# Nanobody interface with a DUF4258 domain-containing protein

Target, a DUF4258 domain-containing protein: MKSTRLTGHAKEQCAERGATEAEVRQAIEQGSREPAKLGRELCRFNFPFGRSWQGNVYAIKQVAPVIKEETDEIVVVTVYTFYF

Starting nanobody (both chains numbered sequentially): AVQLQASGGGFVQPGGSLRLSCAASGFIFDDDFIGWFRQAPGKEREFVSAIMWDLPLTYYADSVKGRFTISRDNSKNTVYLQMNSLRAEDTATYYCARTNTRDSNGPLRPSEYDVWGQGTQVTVSS

Backbone model:
Amino acid sequence: MKSTRLTGHAKEQCAERGATEAEVRQAIEQGSREPAKLGRELCRFNFPFGRSWQGNVYAIKQVAPVIKEETDEIVVVTVYTFYF
Amino acid sequence: AVQLQASGGGFVQPGGSLRLSCAASGFIFDDDFIGWFRQAPGKEREFVSAIMWDLPLTYYADSVKGRFTISRDNSKNTVYLQMNSLRAEDTATYYCARTNTRDSNGPLRPSEYDVWGQGTQVTVSS
């Protein structure tokens, strides 16, 4: 498998939005992929959550990395996290 | 400041189609969501659909999946809701709204949206 590298921005987004790097890697490996602009792809994977986040209880945490797949690596440009 | 204007409502028979437009003025950031909500009399405002401005992130309420399609035209600062196979229970005032992904937990709850347009009425009746 290609190695996956998070940019500094992607790491900051993980910390701010409650995603782990492991969840990001799982979303890339097992999630859906859709084309995005500039040769990028959007990944999405839903994790069971069932906990409080910022004062509300959510059943699902969706982790959505934006990646650029290159010859030798996958670069995680940014990460979105949504709670349902 | 962002302002939103919803339009395109009307009267339609069951099985018919309508296309709603949400025109934005002002800045829309790449990761803002534009969402559609609806409210029938005596009911709470409910989620219909949302789209991120620059990524192919779309969401639909279960009750509208397969019948409604959200899309956008960034060159016109406009989001569209194509509503097909309309039913009486789709009758409501439809609102569009904006939330900033950085300041919200997701696009599904009305409380996550900080800018709201005026509503447009959709009436589905035989």

All structures and binding outcomes here were computed, and none was checked by experiment.

## CDR3 and the target's aromatic surface

Round 1 made the CDR3 edit Asp103Tyr, which was predicted to be beneficial and became the reference, the design carried forward for further edits and comparison. Neither side chain held a steady contact with the target. Binder Pro107 gained packing against target Phe84, so an indirect effect on the loop was possible.

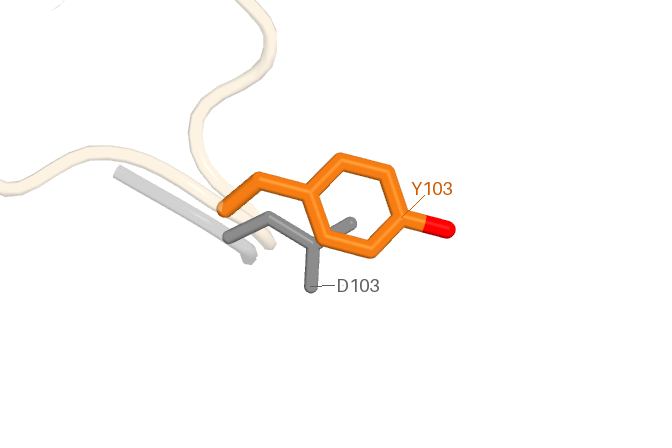
Asp103Tyr, with the old side chain gray and the new one orange; target residues, blue in the close-ups, were too distant to draw here. These views use one predicted model apiece and draw its polar contacts as dashes; the discussion ignores those that don't recur across predictions.

In round 2, Leu57Tyr + Pro107Ile + Ser111Gly was computed to be strongly unfavorable. Binder Leu57 had rested against target Leu42, Arg44 and Phe82, and binder Pro107 against target Phe82 and Phe84, while Ser111 had no steady partner. The variant could not be placed reliably on the target, leaving the responsible edit unknown.

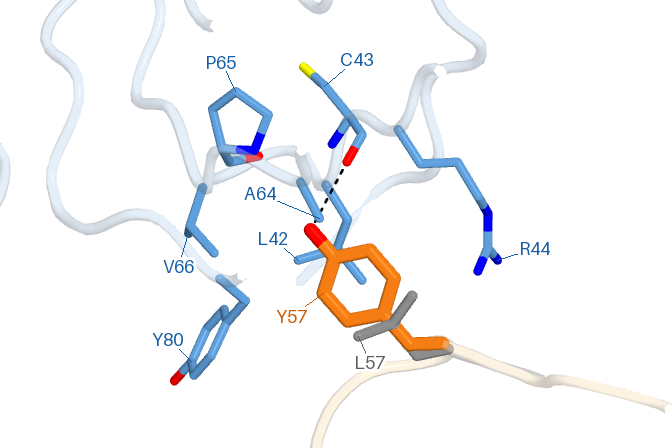
Leu57Tyr among target residues including Leu42, Arg44, Ala64 and Tyr80.

Round 3, Thr101Ser + Asn105Gly + Leu108Ile, was predicted to be deleterious. Binder Thr101 had packed against target Tyr80 and Phe82 and hydrogen-bonded through its backbone to target Arg17, and serine kept none of this. Binder Asn105 had hydrogen-bonded to target Trp53 and Tyr58 and paired backbones with target Tyr83, whereas glycine only grazed that area. Binder Ile108 still met target Phe84, so the cost probably lay with the two shortened side chains.

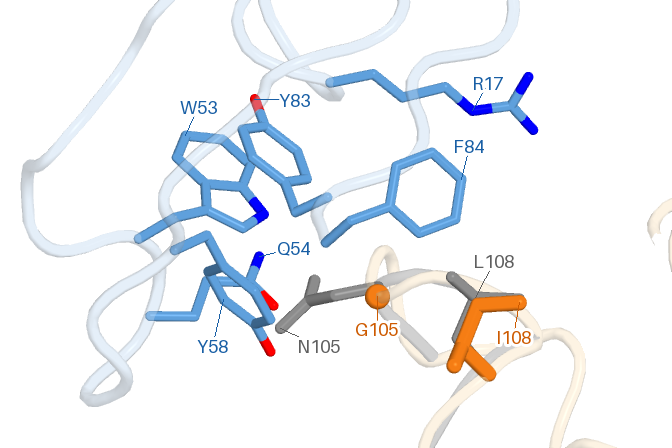
Asn105Gly and Leu108Ile near target Trp53, Tyr58, Tyr83 and Phe84.

Phe33Met + Thr99Val + Pro107Ile, in round 4, was expected to give a stronger binder and became the reference. Binder Met33 in CDR1 kept the contact with target Phe82, Ile107 kept those with target Phe82 and Phe84, and position 99 still had none. Nearby, binder Met52 reached target Phe82, and binder Asn105 exchanged its hydrogen bond to target Tyr58 for bonds to target Thr81. Replacing rings with more adaptable hydrophobic side chains may have improved the fit, but no edit could be credited individually.

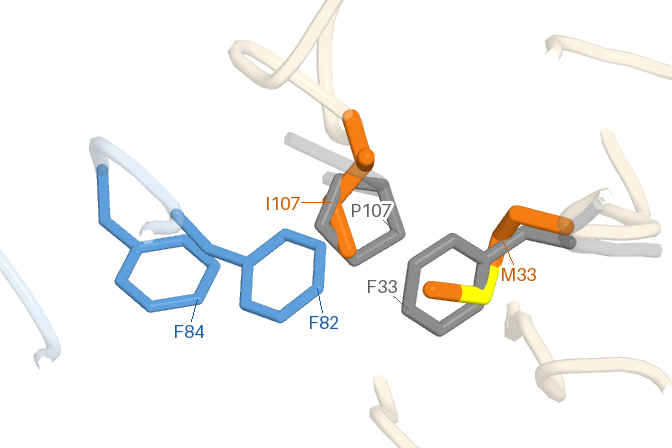
Pro107Ile and Phe33Met beside target Phe82 and Phe84.

## CDR2 and the flanks of CDR3

Round 5 tried Leu57Tyr + Ser111Gly, which was computed to be unfavorable. Binder Tyr57 stayed on target Leu42 and Arg44 but left Phe82, hydrogen-bonding instead to the backbone of target Ala64 and Pro65. Packing was lost between binder Asp54 and target Lys37 and between binder Leu55 and target Val66, suggesting a shift of CDR2. Binder position 111 had no steady contact before or after, although glycine could have loosened CDR3.

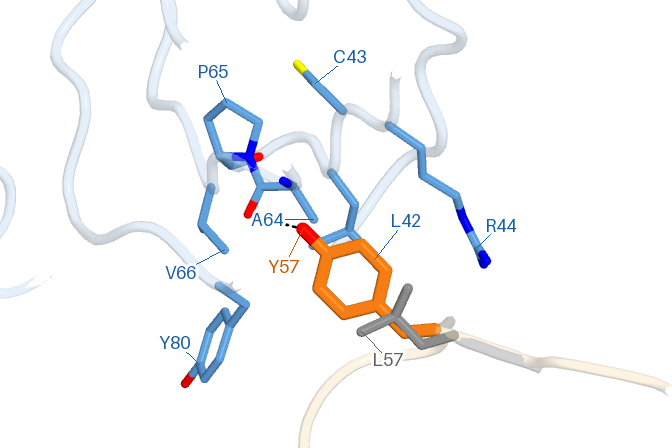
Leu57Tyr with target Leu42, Arg44, Ala64, Pro65 and Val66.

Round 6, Leu108Ala + Arg109Pro, was predicted to be highly deleterious. Binder Leu108 had covered target Phe84, and binder Arg109 had lain against target Asn56 and Tyr58, hydrogen-bonding to the former. No trustworthy complex emerged. Alanine offers little surface to an aromatic ring, and proline both removes arginine's polar group and constrains the backbone, so either edit could have contributed.

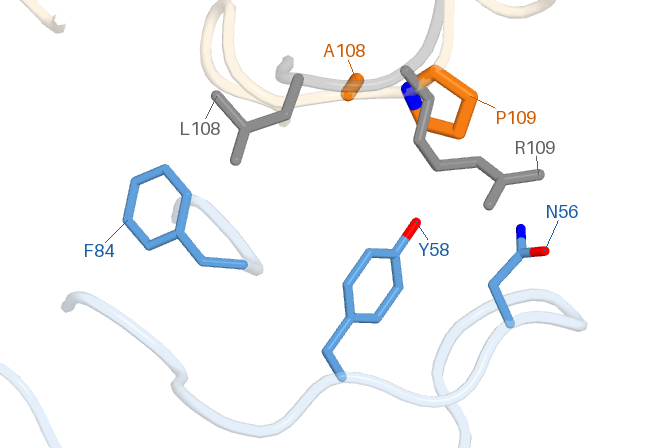
Arg109Pro and Leu108Ala, overlaid on the earlier design's pose, with target Asn56, Tyr58 and Phe84.

A weaker binder was expected from Pro56Asn in round 7. The binder's proline had packed against target Leu42, while asparagine only brushed target Glu34 and Leu42. Binder Met52 and Leu55 also lost their respective contacts with target Phe82 and Val66. A new salt bridge from binder Asp31 to target Arg17 did not compensate. Proline probably supplied both a compact nonpolar surface and a backbone shape that positioned its neighbors.

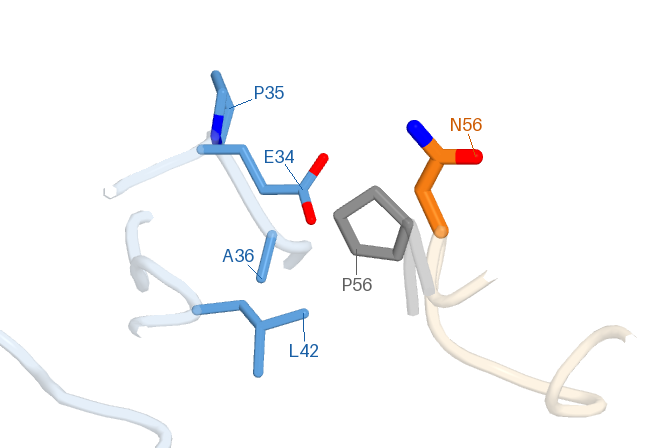
Pro56Asn facing target Glu34, Pro35, Ala36 and Leu42.

In round 8, Asp54Asn + Tyr59Pro was computed to be very unfavorable. Binder Asp54 had formed a salt bridge with target Lys37, and binder Tyr59 had hydrogen-bonded to target Gln62 while contacting Phe82 and Phe84. The variant's position on the target was uncertain. Losing the charge, losing the ring and putting proline into a likely strand were all plausible causes.

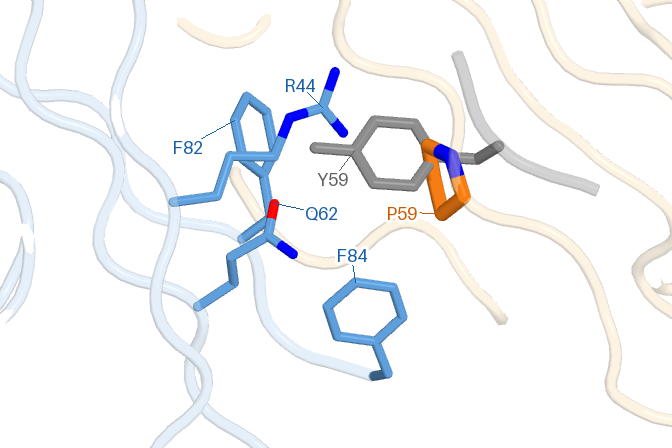
Tyr59Pro with target Arg44, Gln62, Phe82 and Phe84.

Arg102Tyr, the only edit of round 9, was predicted to be strongly deleterious. Binder Arg102 had made only glancing contact with target Arg17, yet the variant had no dependable binding arrangement. The contacts did not explain so large an effect, though arginine may have supported the shape of CDR3.

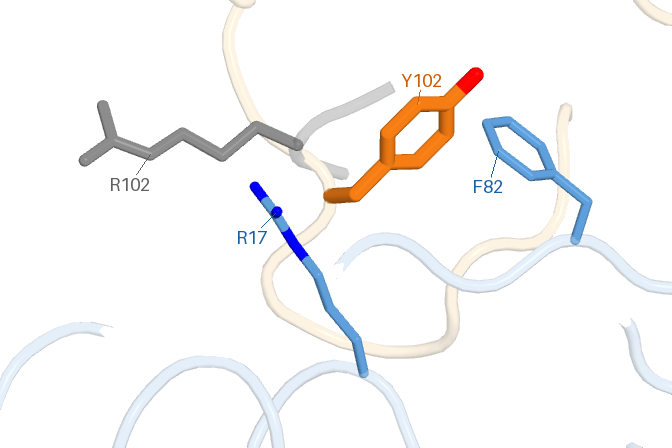
Arg102Tyr near target Arg17 and Phe82.

Round 10 combined Tyr59Glu + Asn105Tyr and was expected to give a much weaker binder. Binder Glu59 kept the hydrogen bond to target Gln62 and added a salt bridge to target Arg44, but no longer packed against Gln62 or Phe82. Binder Tyr105 retained the backbone pairing with target Tyr83 and leaned on target Arg17 and Gln54, giving up the hydrogen bonds to target Trp53 and Thr81. The new contacts apparently did not replace the old ones, although the two edits could not be separated.

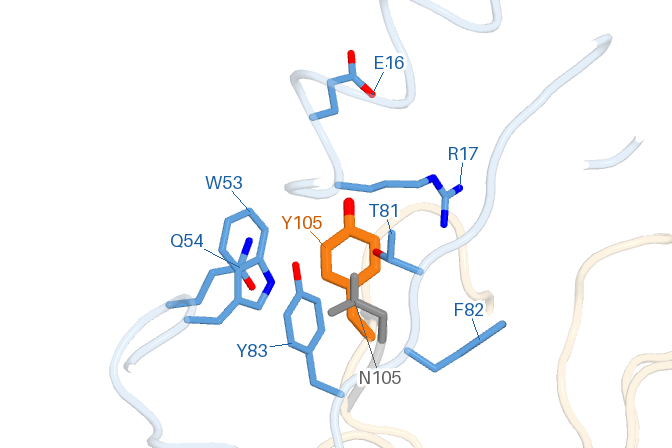
Asn105Tyr among target Arg17, Trp53, Gln54, Thr81 and Tyr83.

## The target patch around Leu42, Arg44 and Gln62

Round 11 tried Phe29Ser + Leu57Tyr, which was computed to be favorable and became the reference. This time binder Tyr57 kept leucine's contacts with target Leu42, Arg44 and Phe82, and took over packing and hydrogen bonding to target Gln62 from binder Tyr59. Binder position 29 had no steady contact in either form, but nearby Asp31 gained a hydrogen bond to target Tyr80. Round 5 had put the same tyrosine into the same parent with the opposite result, so the accompanying edit mattered, perhaps by influencing how the ring settled.

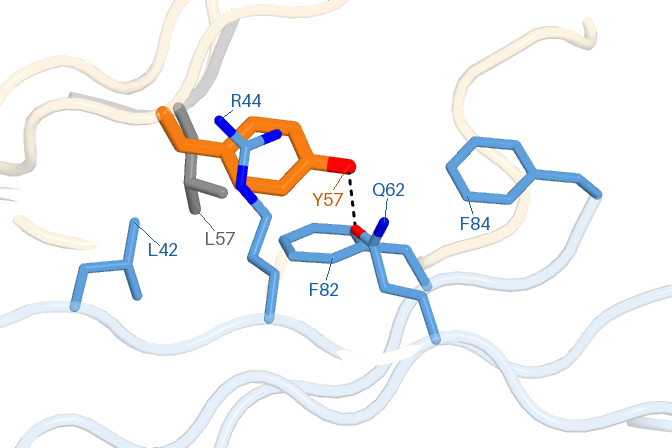
Leu57Tyr with target Leu42, Arg44, Gln62, Phe82 and Phe84.

Pro56Asp + Ile107Leu was predicted to be highly deleterious in round 12. Binder Pro56 had by then been nestled against target Glu34, Ala36 and Leu42, whereas aspartate only skimmed Glu34, a residue of like charge. Binder Leu107 preserved the packing against target Phe82 and Phe84 and added a backbone hydrogen bond to target Tyr83. That made Pro56Asp the likelier cause, though it was not tested alone.

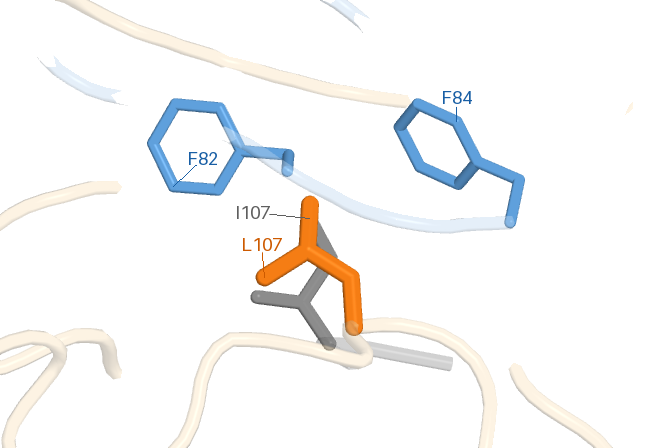
Ile107Leu beside target Phe82 and Phe84.

For round 13, Tyr57Glu + Thr101Tyr + Arg102Phe, a far weaker binder was expected. The edits put a charge where binder Tyr57 had met target Leu42 and Phe82, and a bulky ring where binder Thr101 had met target Phe82. They also removed binder Arg102, which had lightly touched target His9, Gln13 and Arg17. No reliable complex was obtained, as with the aromatic replacement of Arg102 in round 9, but any of these edits could have contributed.

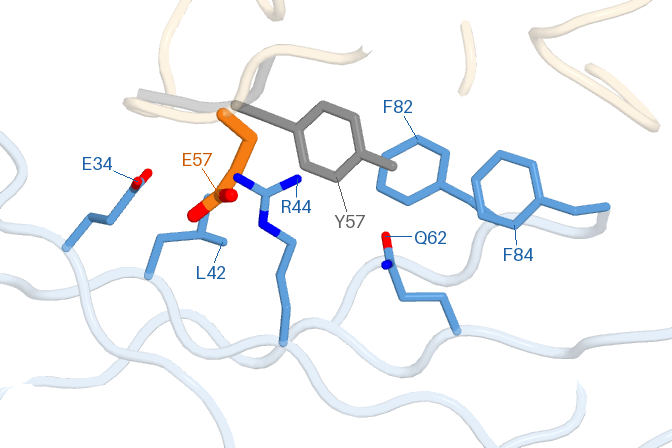
Tyr57Glu, overlaid on the earlier design's pose, with target Leu42, Arg44, Gln62 and Phe82.

Round 14 made Tyr57Phe alone, and it was computed to be unfavorable. Without its hydroxyl, the binder's ring still contacted target Leu42, Arg44 and Phe82, but left Gln62 for Ala64 and Tyr80. Binder Tyr59 recovered its hydrogen bond to target Gln62, while binder Leu55 and Pro56 lost some of their packing. The hydroxyl therefore seemed to hold the ring in an orientation that suited the rest of CDR2.

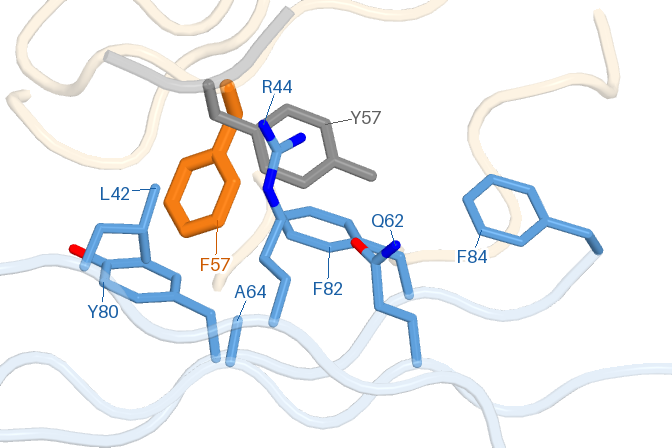
Tyr57Phe among target Leu42, Arg44, Gln62, Ala64, Tyr80 and Phe82.

## The tips of CDR3 and CDR2

In round 15, Gly106Leu was predicted to be neutral, and the reference was kept. Binder Gly106 had only grazed target Tyr58 and Tyr83, and leucine made fuller contact with Tyr58. However, binder Asp31 and Thr101 lost packing against target Tyr80 and Phe82, respectively, and binder Asn105 lost its bond to the backbone of target Thr81. The gain and the losses may have cancelled out.

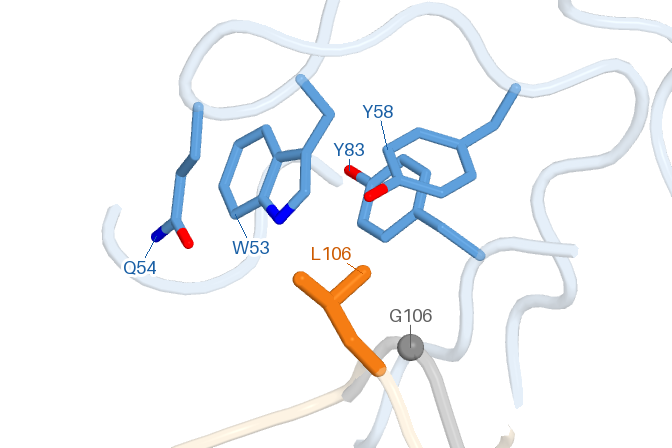
Gly106Leu near target Trp53, Gln54, Tyr58 and Tyr83.

Asn105Gly, tested by itself in round 16, was expected to yield a weaker binder. Glycine maintained the backbone pairing with target Tyr83 but lost the hydrogen bonds to target Trp53 and Thr81 and the packing along target Thr81 to Tyr83. Binder Ile107 also came away from target Phe82. New hydrogen bonds from binder Arg109 and Glu112 did not make up the difference, which suggested that the asparagine side chain mattered beyond the backbone pairing.

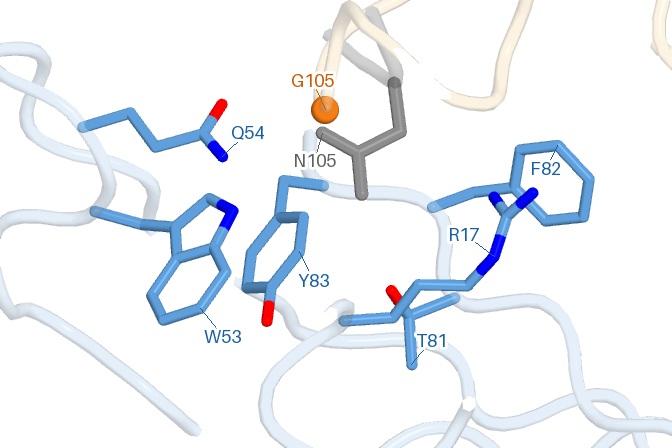
Asn105Gly with target Trp53, Thr81, Phe82 and Tyr83.

Round 17, Tyr57Leu + Asn105Gly + Leu108Ile, was computed to be strongly unfavorable. Binder Gly105 again kept only its backbone bond to target Tyr83. Binder Leu57 stayed on target Leu42, Arg44 and Phe82 but ceded target Gln62 to binder Tyr59, and binder Ile108 still touched target Phe84. The penalty exceeded that of Asn105Gly alone, implying a further cost from one or both of the other edits.

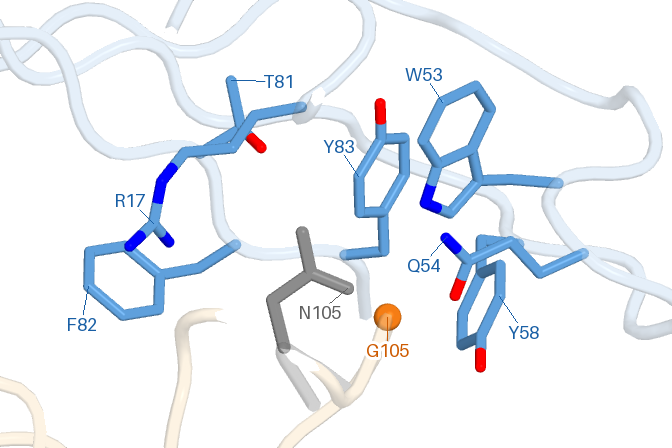
Asn105Gly among target Trp53, Tyr58, Thr81, Phe82 and Tyr83.

Pro56Tyr was predicted to be highly deleterious in round 18. Despite its size, the binder's tyrosine only brushed target Glu34 and Pro35, where proline had fitted against target Glu34, Ala36 and Leu42. Binder Asp31 also lost its packing against target Tyr80. As with asparagine and aspartate, the result suggested that this site suited proline's compact, rigid ring.

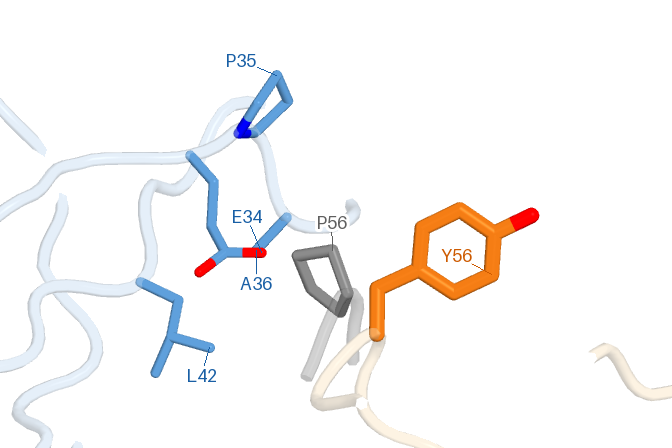
Pro56Tyr facing target Glu34, Pro35, Ala36 and Leu42.

## The whole interface

The best design was the reference from round 11, which was expected to be a much stronger binder than the starting nanobody. It carried Phe29Ser + Phe33Met + Leu57Tyr + Thr99Val + Asp103Tyr + Pro107Ile.

Final nanobody: AVQLQASGGGFVQPGGSLRLSCAASGFISDDDMIGWFRQAPGKEREFVSAIMWDLPYTYYADSVKGRFTISRDNSKNTVYLQMNSLRAEDTATYYCARVNTRYSNGILRPSEYDVWGQGTQVTVSS

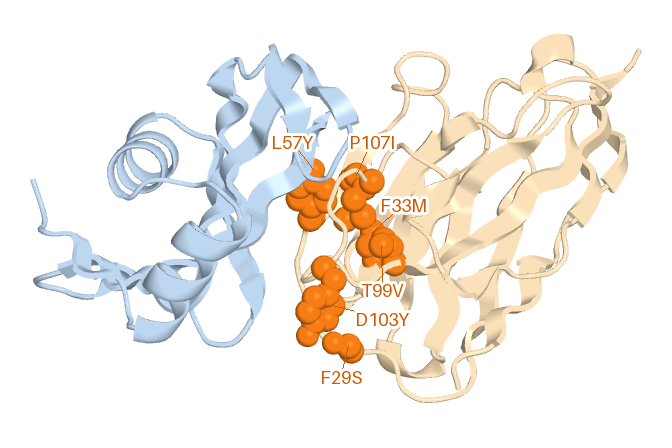
The final complex, with the target pale blue, the binder pale orange and the side chains that differ from the start as orange spheres.

The predictions favored a largely hydrophobic cover over the target's aromatic strand. Target Tyr80 was met by binder Met52 and Leu55, with a hydrogen bond from Asp31. Target Phe82 was met by binder Met33, Tyr57, Thr101 and Ile107, and target Phe84 by binder Tyr59, Ile107 and Leu108.

Around that cover, single edits supported three specific choices in the binder: a compact proline at 56 against target Leu42, a tyrosine at 57 with its hydroxyl reaching target Gln62, and an asparagine at 105 hydrogen-bonding to target Trp53 and Thr81. The favored designs also kept an acidic Asp54 opposite target Lys37 and a long, polar Arg109 against target Asn56 and Tyr58, although these were only edited alongside other residues.

The predictions disfavored replacing binder Pro56, removing the side chain at 105 or placing an aromatic ring at 102. Combinations containing proline at binder position 59 or 109, tyrosine at 105, or an acid at 56, 57 or 59 also fared poorly. Added contacts were a poor guide when neighboring residues lost theirs, and the results at binder positions 102 and 103 indicated that residues with little or no target contact could still change predicted binding.